# Reading a minibinder interface on toxin CcdB

A loop methionine stands out at this site on the bacterial toxin CcdB, among nonpolar side chains with charged residues nearby.

Target sequence: MGQFDVHANPGRLTREAMPFLLDVQSNFFRSQPRRLVVPLIRKTLLRTTDPAIHKVFEIEGVAVLLNPLDMTTVPVDRLGRSVGSLAHRADDIIAAIDWVISRAFD

Starting minibinder, 85 residues: SPRTPEEREWDLSAFGSLSRLAKRLARRIKEDPSLAEDPNIQASLREIRSQMEKLIEANPDLKKRLASVQEAQREVGLLHYFEFN

All structures and outcomes here are computed, so experiments might disagree.

The binder meets CcdB through helices 1 and 3. Mutations always refer to the binder, and each variant is compared with the parent sequence, the best design so far.

## 1. S44L

Q: Does binding get worse or better with S44L?

A: Much worse, the prediction says. The binder's S44, in helix 3, hydrogen-bonds to the backbone of target T44. Leucine is bulkier and has no hydroxyl to make that bond, and no reliable complex emerges.

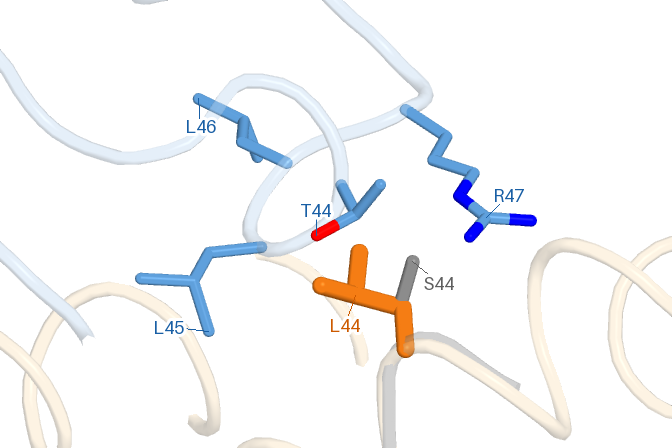
S44L on the parent's pose near target T44, L45, L46 and R47, with the old side chain gray, the new one orange and target residues blue. Throughout, dashed lines are the polar contacts of just the one model drawn; the description keeps to bonds found in a majority of the models.

## 2. Q51K

Q: How does Q51K affect recognition of the target?

A: Predicted recognition suffers greatly. In helix 3, Q51 hydrogen-bonds to target E16 and rests against target A17. Lysine might seem a natural partner for glutamate, yet the binder finds no dependable placement. Perhaps the neutral amide fits where a longer, charged group cannot.

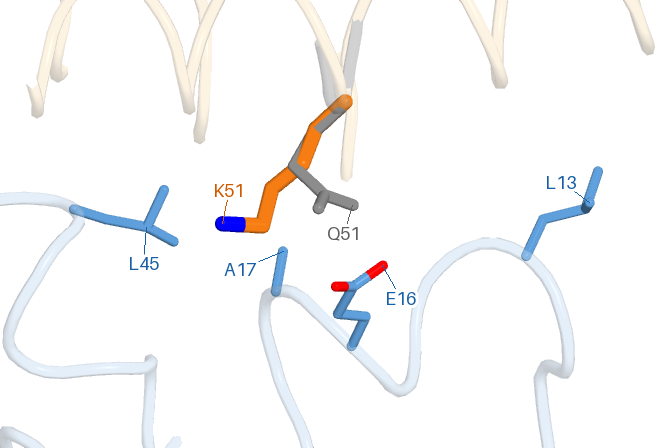
Q51K on the parent's pose near target E16 and A17.

## 3. E7D and S17I

Q: Is the E7D/S17I variant worse at binding than the parent sequence?

A: No, it is predicted to be far better. In helix 1, E7 has no lasting target contact, whereas D7 forms a salt bridge with target R78. S17 hydrogen-bonds to target D70, while I17 nestles against target M18, P39, I41 and D70. Covering this largely nonpolar patch plausibly outweighs the lost bond, though the mutations' shares cannot be separated. Both are carried forward.

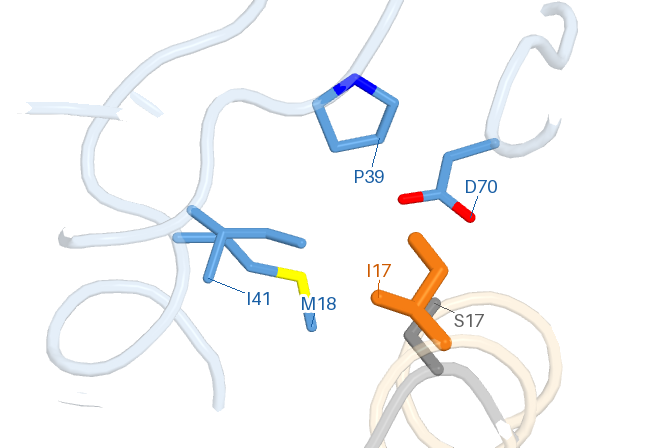
S17I beside target M18, P39, I41 and D70.

## 4. I17F and L55A

Q: Does binding weaken or strengthen with I17F and L55A together?

A: It most likely weakens severely in the model, which yields no trustworthy complex. Phenylalanine may crowd the patch that I17 covers, while alanine in helix 3 may fall short of target L13, which L55 touches. This variant cannot distinguish the two effects.

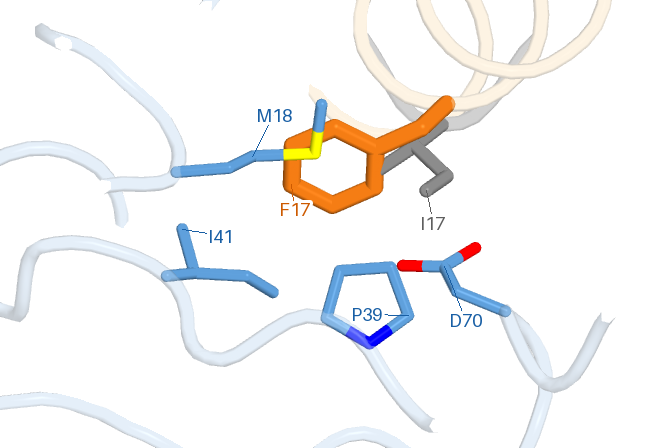
I17F beside target M18, P39, I41 and D70.

## 5. E6D and L18K

Q: What do E6D and L18K do to recognition?

A: Predicted recognition drops sharply, and placement becomes uncertain. In helix 1, E6 lies against target R78 and L18 against target M18. Aspartate shortens the reach, and lysine brings charge to a greasy contact. Either could be responsible.

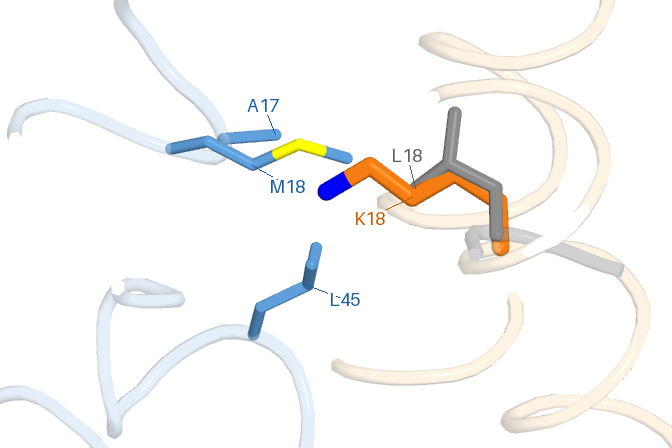
L18K on the parent's pose near target A17, M18 and L45.

## 6. I17Y

Q: Does I17Y bind less well than the parent sequence?

A: Yes, far less well, as modelled. Tyrosine keeps contact with target M18 and I41 and hydrogen-bonds to target D70, but loses target P39. The binder's W10 also shifts, losing its hydrogen bond to target T14. The ring probably fits this space poorly.

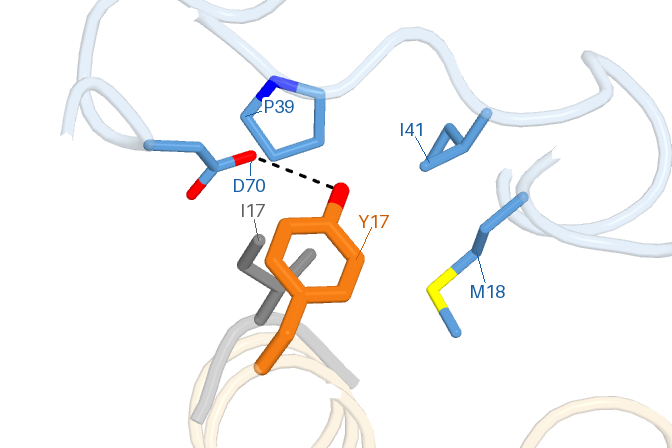
I17Y beside target M18, P39, I41 and D70.

## 7. I17F

Q: Is binding worse or better with I17F alone?

A: It is expected to be much worse. Isoleucine's contacts give way to no credible complex, so this mutation does harm even without L55A, whose own effect stays unknown. Being hydrophobic is apparently not enough at position 17.

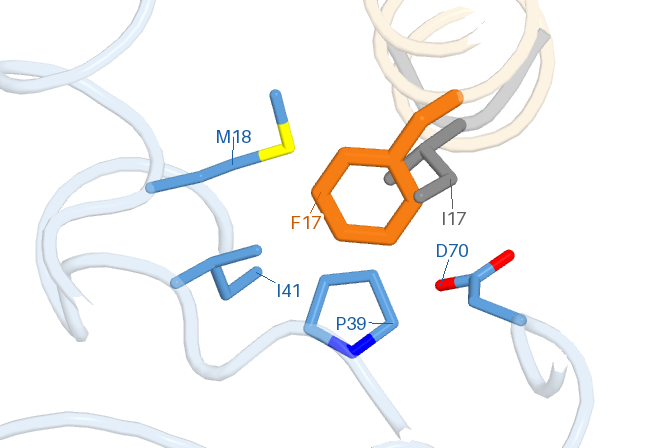
I17F beside target M18, P39, I41 and D70.

## 8. I17D

Q: How does recognition respond to I17D?

A: It suffers heavily in the prediction, with no settled binding position. Aspartate would put a negative charge against nonpolar target residues and beside target D70, so both burial of charge and repulsion are plausible costs.

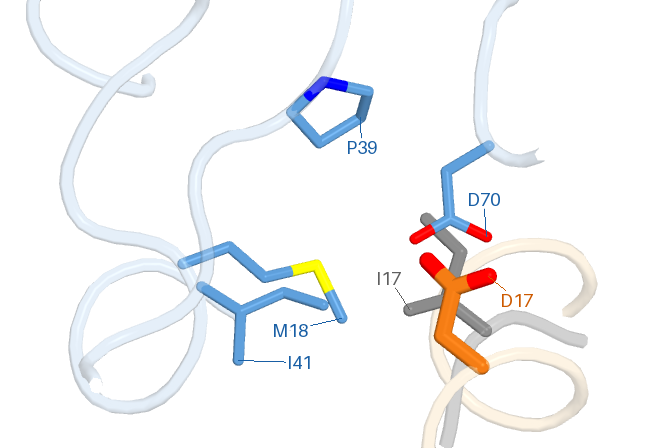
I17D on the parent's pose near target M18, P39, I41 and D70.

## 9. Q51R

Q: Is Q51R a weaker binder than the parent sequence?

A: Yes, it is predicted to be far weaker. Like lysine, arginine gives no reliable complex in place of glutamine's contacts with target E16 and A17. A nearby acid evidently does not guarantee a useful salt bridge.

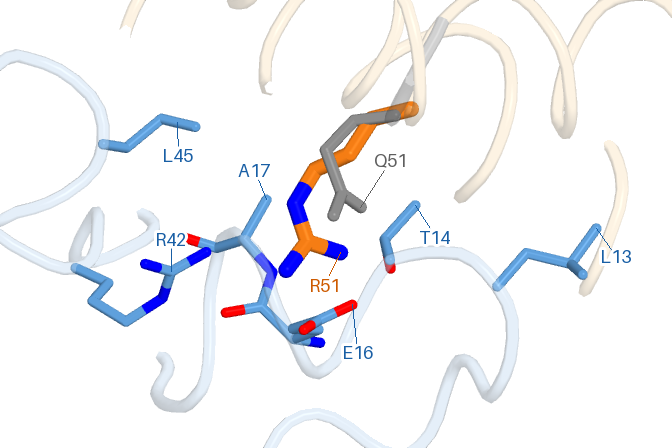
Q51R on the parent's pose near target E16, A17 and R42.

## 10. I48A

Q: Does binding get worse or better with I48A?

A: Much worse, by prediction. In helix 3, I48 leans on target L45, which alanine hardly reaches. The binder's L25 also loses target L46. The smaller side chain probably leaves this hydrophobic stretch poorly supported.

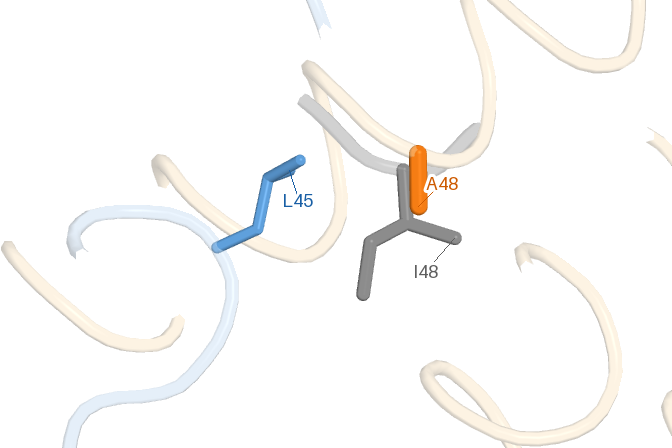
I48A beside target L45.

## 11. A58L

Q: What is the effect of A58L on recognition?

A: Modelled recognition suffers greatly. A58, in helix 3, only grazes target L13, while leucine packs against it. That looks favorable, so the contacts do not explain the result.

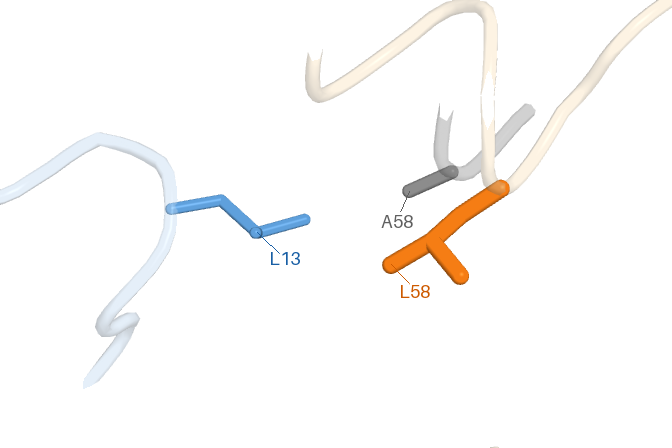
A58L beside target L13.

## 12. I17L

Q: Is I17L worse at binding than the parent sequence?

A: No, it is predicted to be about equivalent. Leucine touches target M18, P39, I41 and D70, just as isoleucine does, suggesting that a medium aliphatic side chain is what suits this patch. The parent sequence keeps I17.

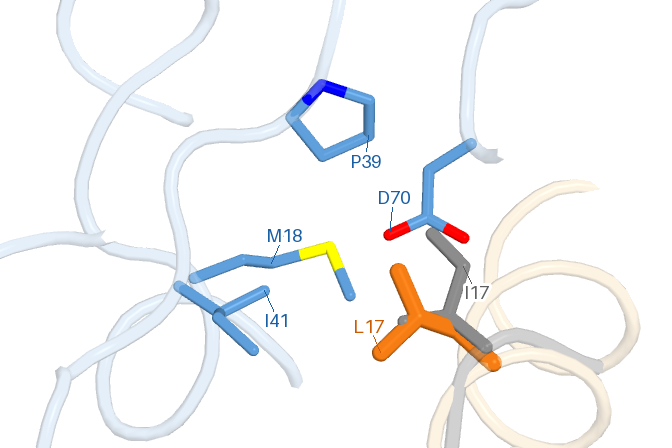
I17L beside target M18, P39, I41 and D70.

## 13. S13F

Q: Does binding weaken or strengthen with S13F?

A: It most likely strengthens, according to the model. In helix 1, S13 scarcely meets target T72, whereas phenylalanine lies against target M18, P39 and T72. The ring probably covers surface that serine leaves open, although the binder's W10 gives up target P39 and its hydrogen bond to target T14. S13F is carried forward.

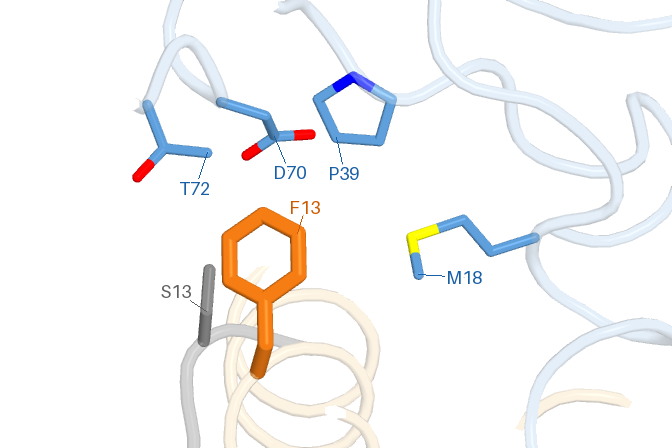
S13F beside target M18, P39, D70 and T72.

## 14. D11H

Q: How does D11H affect recognition?

A: Predicted recognition looks essentially the same. D11, in helix 1, just brushes target L13 and T14, while histidine rests on that leucine. The binder's W10 regains its bond to target T14, but its F13 loses target M18, so gains and losses may cancel. D11 stays.

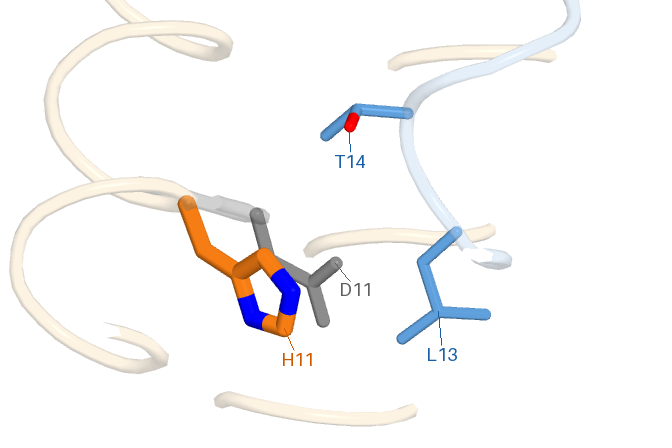
D11H beside target L13 and T14.

## 15. S44R

Q: Does S44R bind less well than the parent sequence?

A: Yes, it is expected to be worse. Arginine abandons serine's hydrogen bond to the backbone of target T44 and lies against target R47, bringing like charges together. Losing the small hydroxyl side chain is a plausible cost shared with S44L.

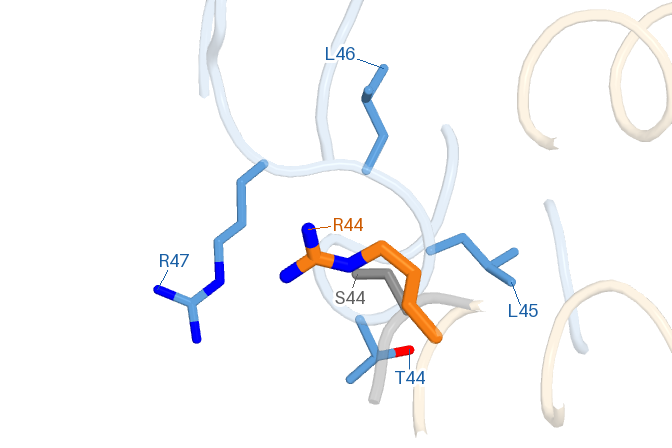
S44R beside target T44, L45, L46 and R47.

## 16. S44W and Q51K

Q: Is binding worse or better with S44W and Q51K together?

A: Far worse, in the prediction, with no convincing complex. The mutations replace side chains that hydrogen-bond to target T44 and E16. Q51K is already damaging alone in the starting design, so tryptophan's share is unknown.

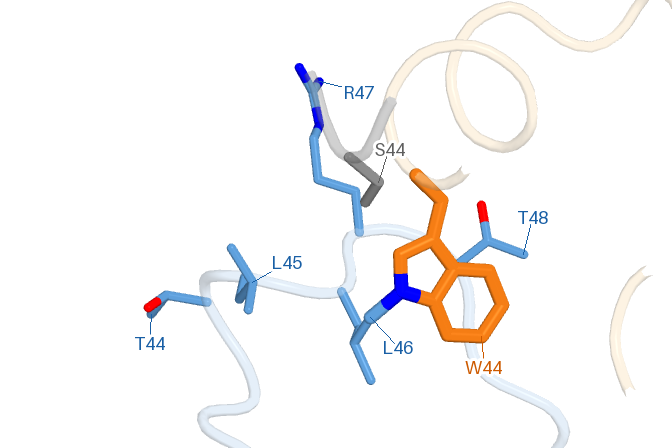
S44W beside target T44, L46, R47 and T48.

## 17. R24F

Q: What does R24F do to recognition?

A: Predicted recognition improves. In helix 1, R24 touches target L46, while phenylalanine keeps that contact and extends to target D50 and H54. A flat, nonpolar ring probably covers this loop surface better than a flexible, charged chain. R24F is carried forward.

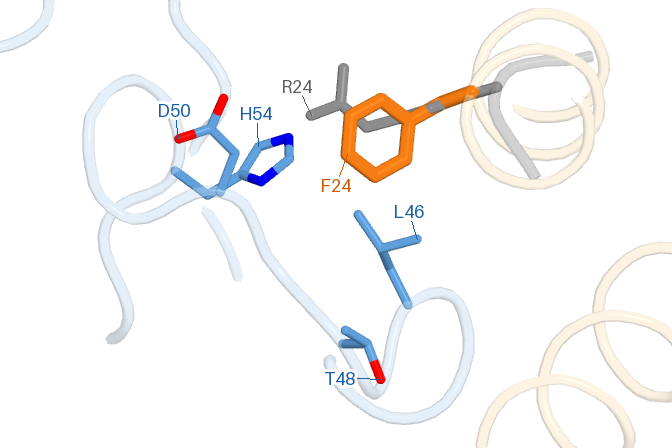
R24F beside target L46, T48, D50 and H54.

## What CcdB wants from a binder

The best design combines E7D, S13F, S17I and R24F. It is predicted to bind far better than the start, with a confidently modelled interface.

Final sequence: SPRTPEDREWDLFAFGILSRLAKFLARRIKEDPSLAEDPNIQASLREIRSQMEKLIEANPDLKKRLASVQEAQREVGLLHYFEFN

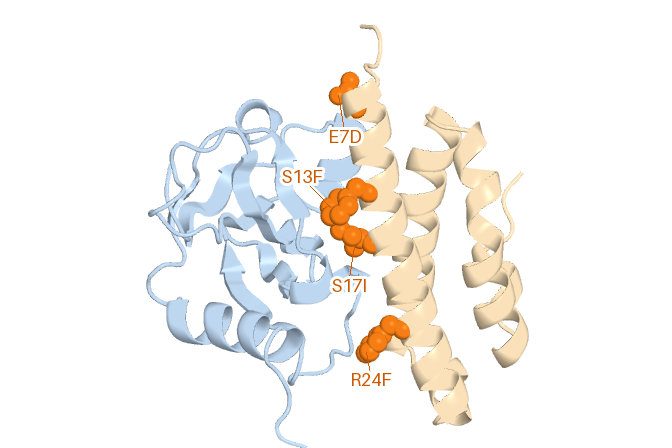
The final complex, with the target pale blue, the binder pale orange and side chains that differ from the start as orange spheres.

Along helix 1, the predictions favor a nonpolar face: phenylalanine at 13 against target P39 and T72, isoleucine or leucine at 17, and phenylalanine at 24 against target L46, D50 and H54. The binder's W10 and L21, never varied, add packing, while its D7 and R20 pair with target R78 and D70.

Along helix 3, they favor keeping serine at 44 for the backbone of target T44, glutamine at 51 for target E16, and isoleucine over alanine at 48, although that residue's contact with target L45 is not evident in the final model. The binder's E47 and K54 form salt bridges with target R47 and E16.

The predictions disfavor aromatic rings or negative charge at 17, bulky replacements at 44, positive charge at 51 and leucine at 58, where an added contact accompanies a much poorer result.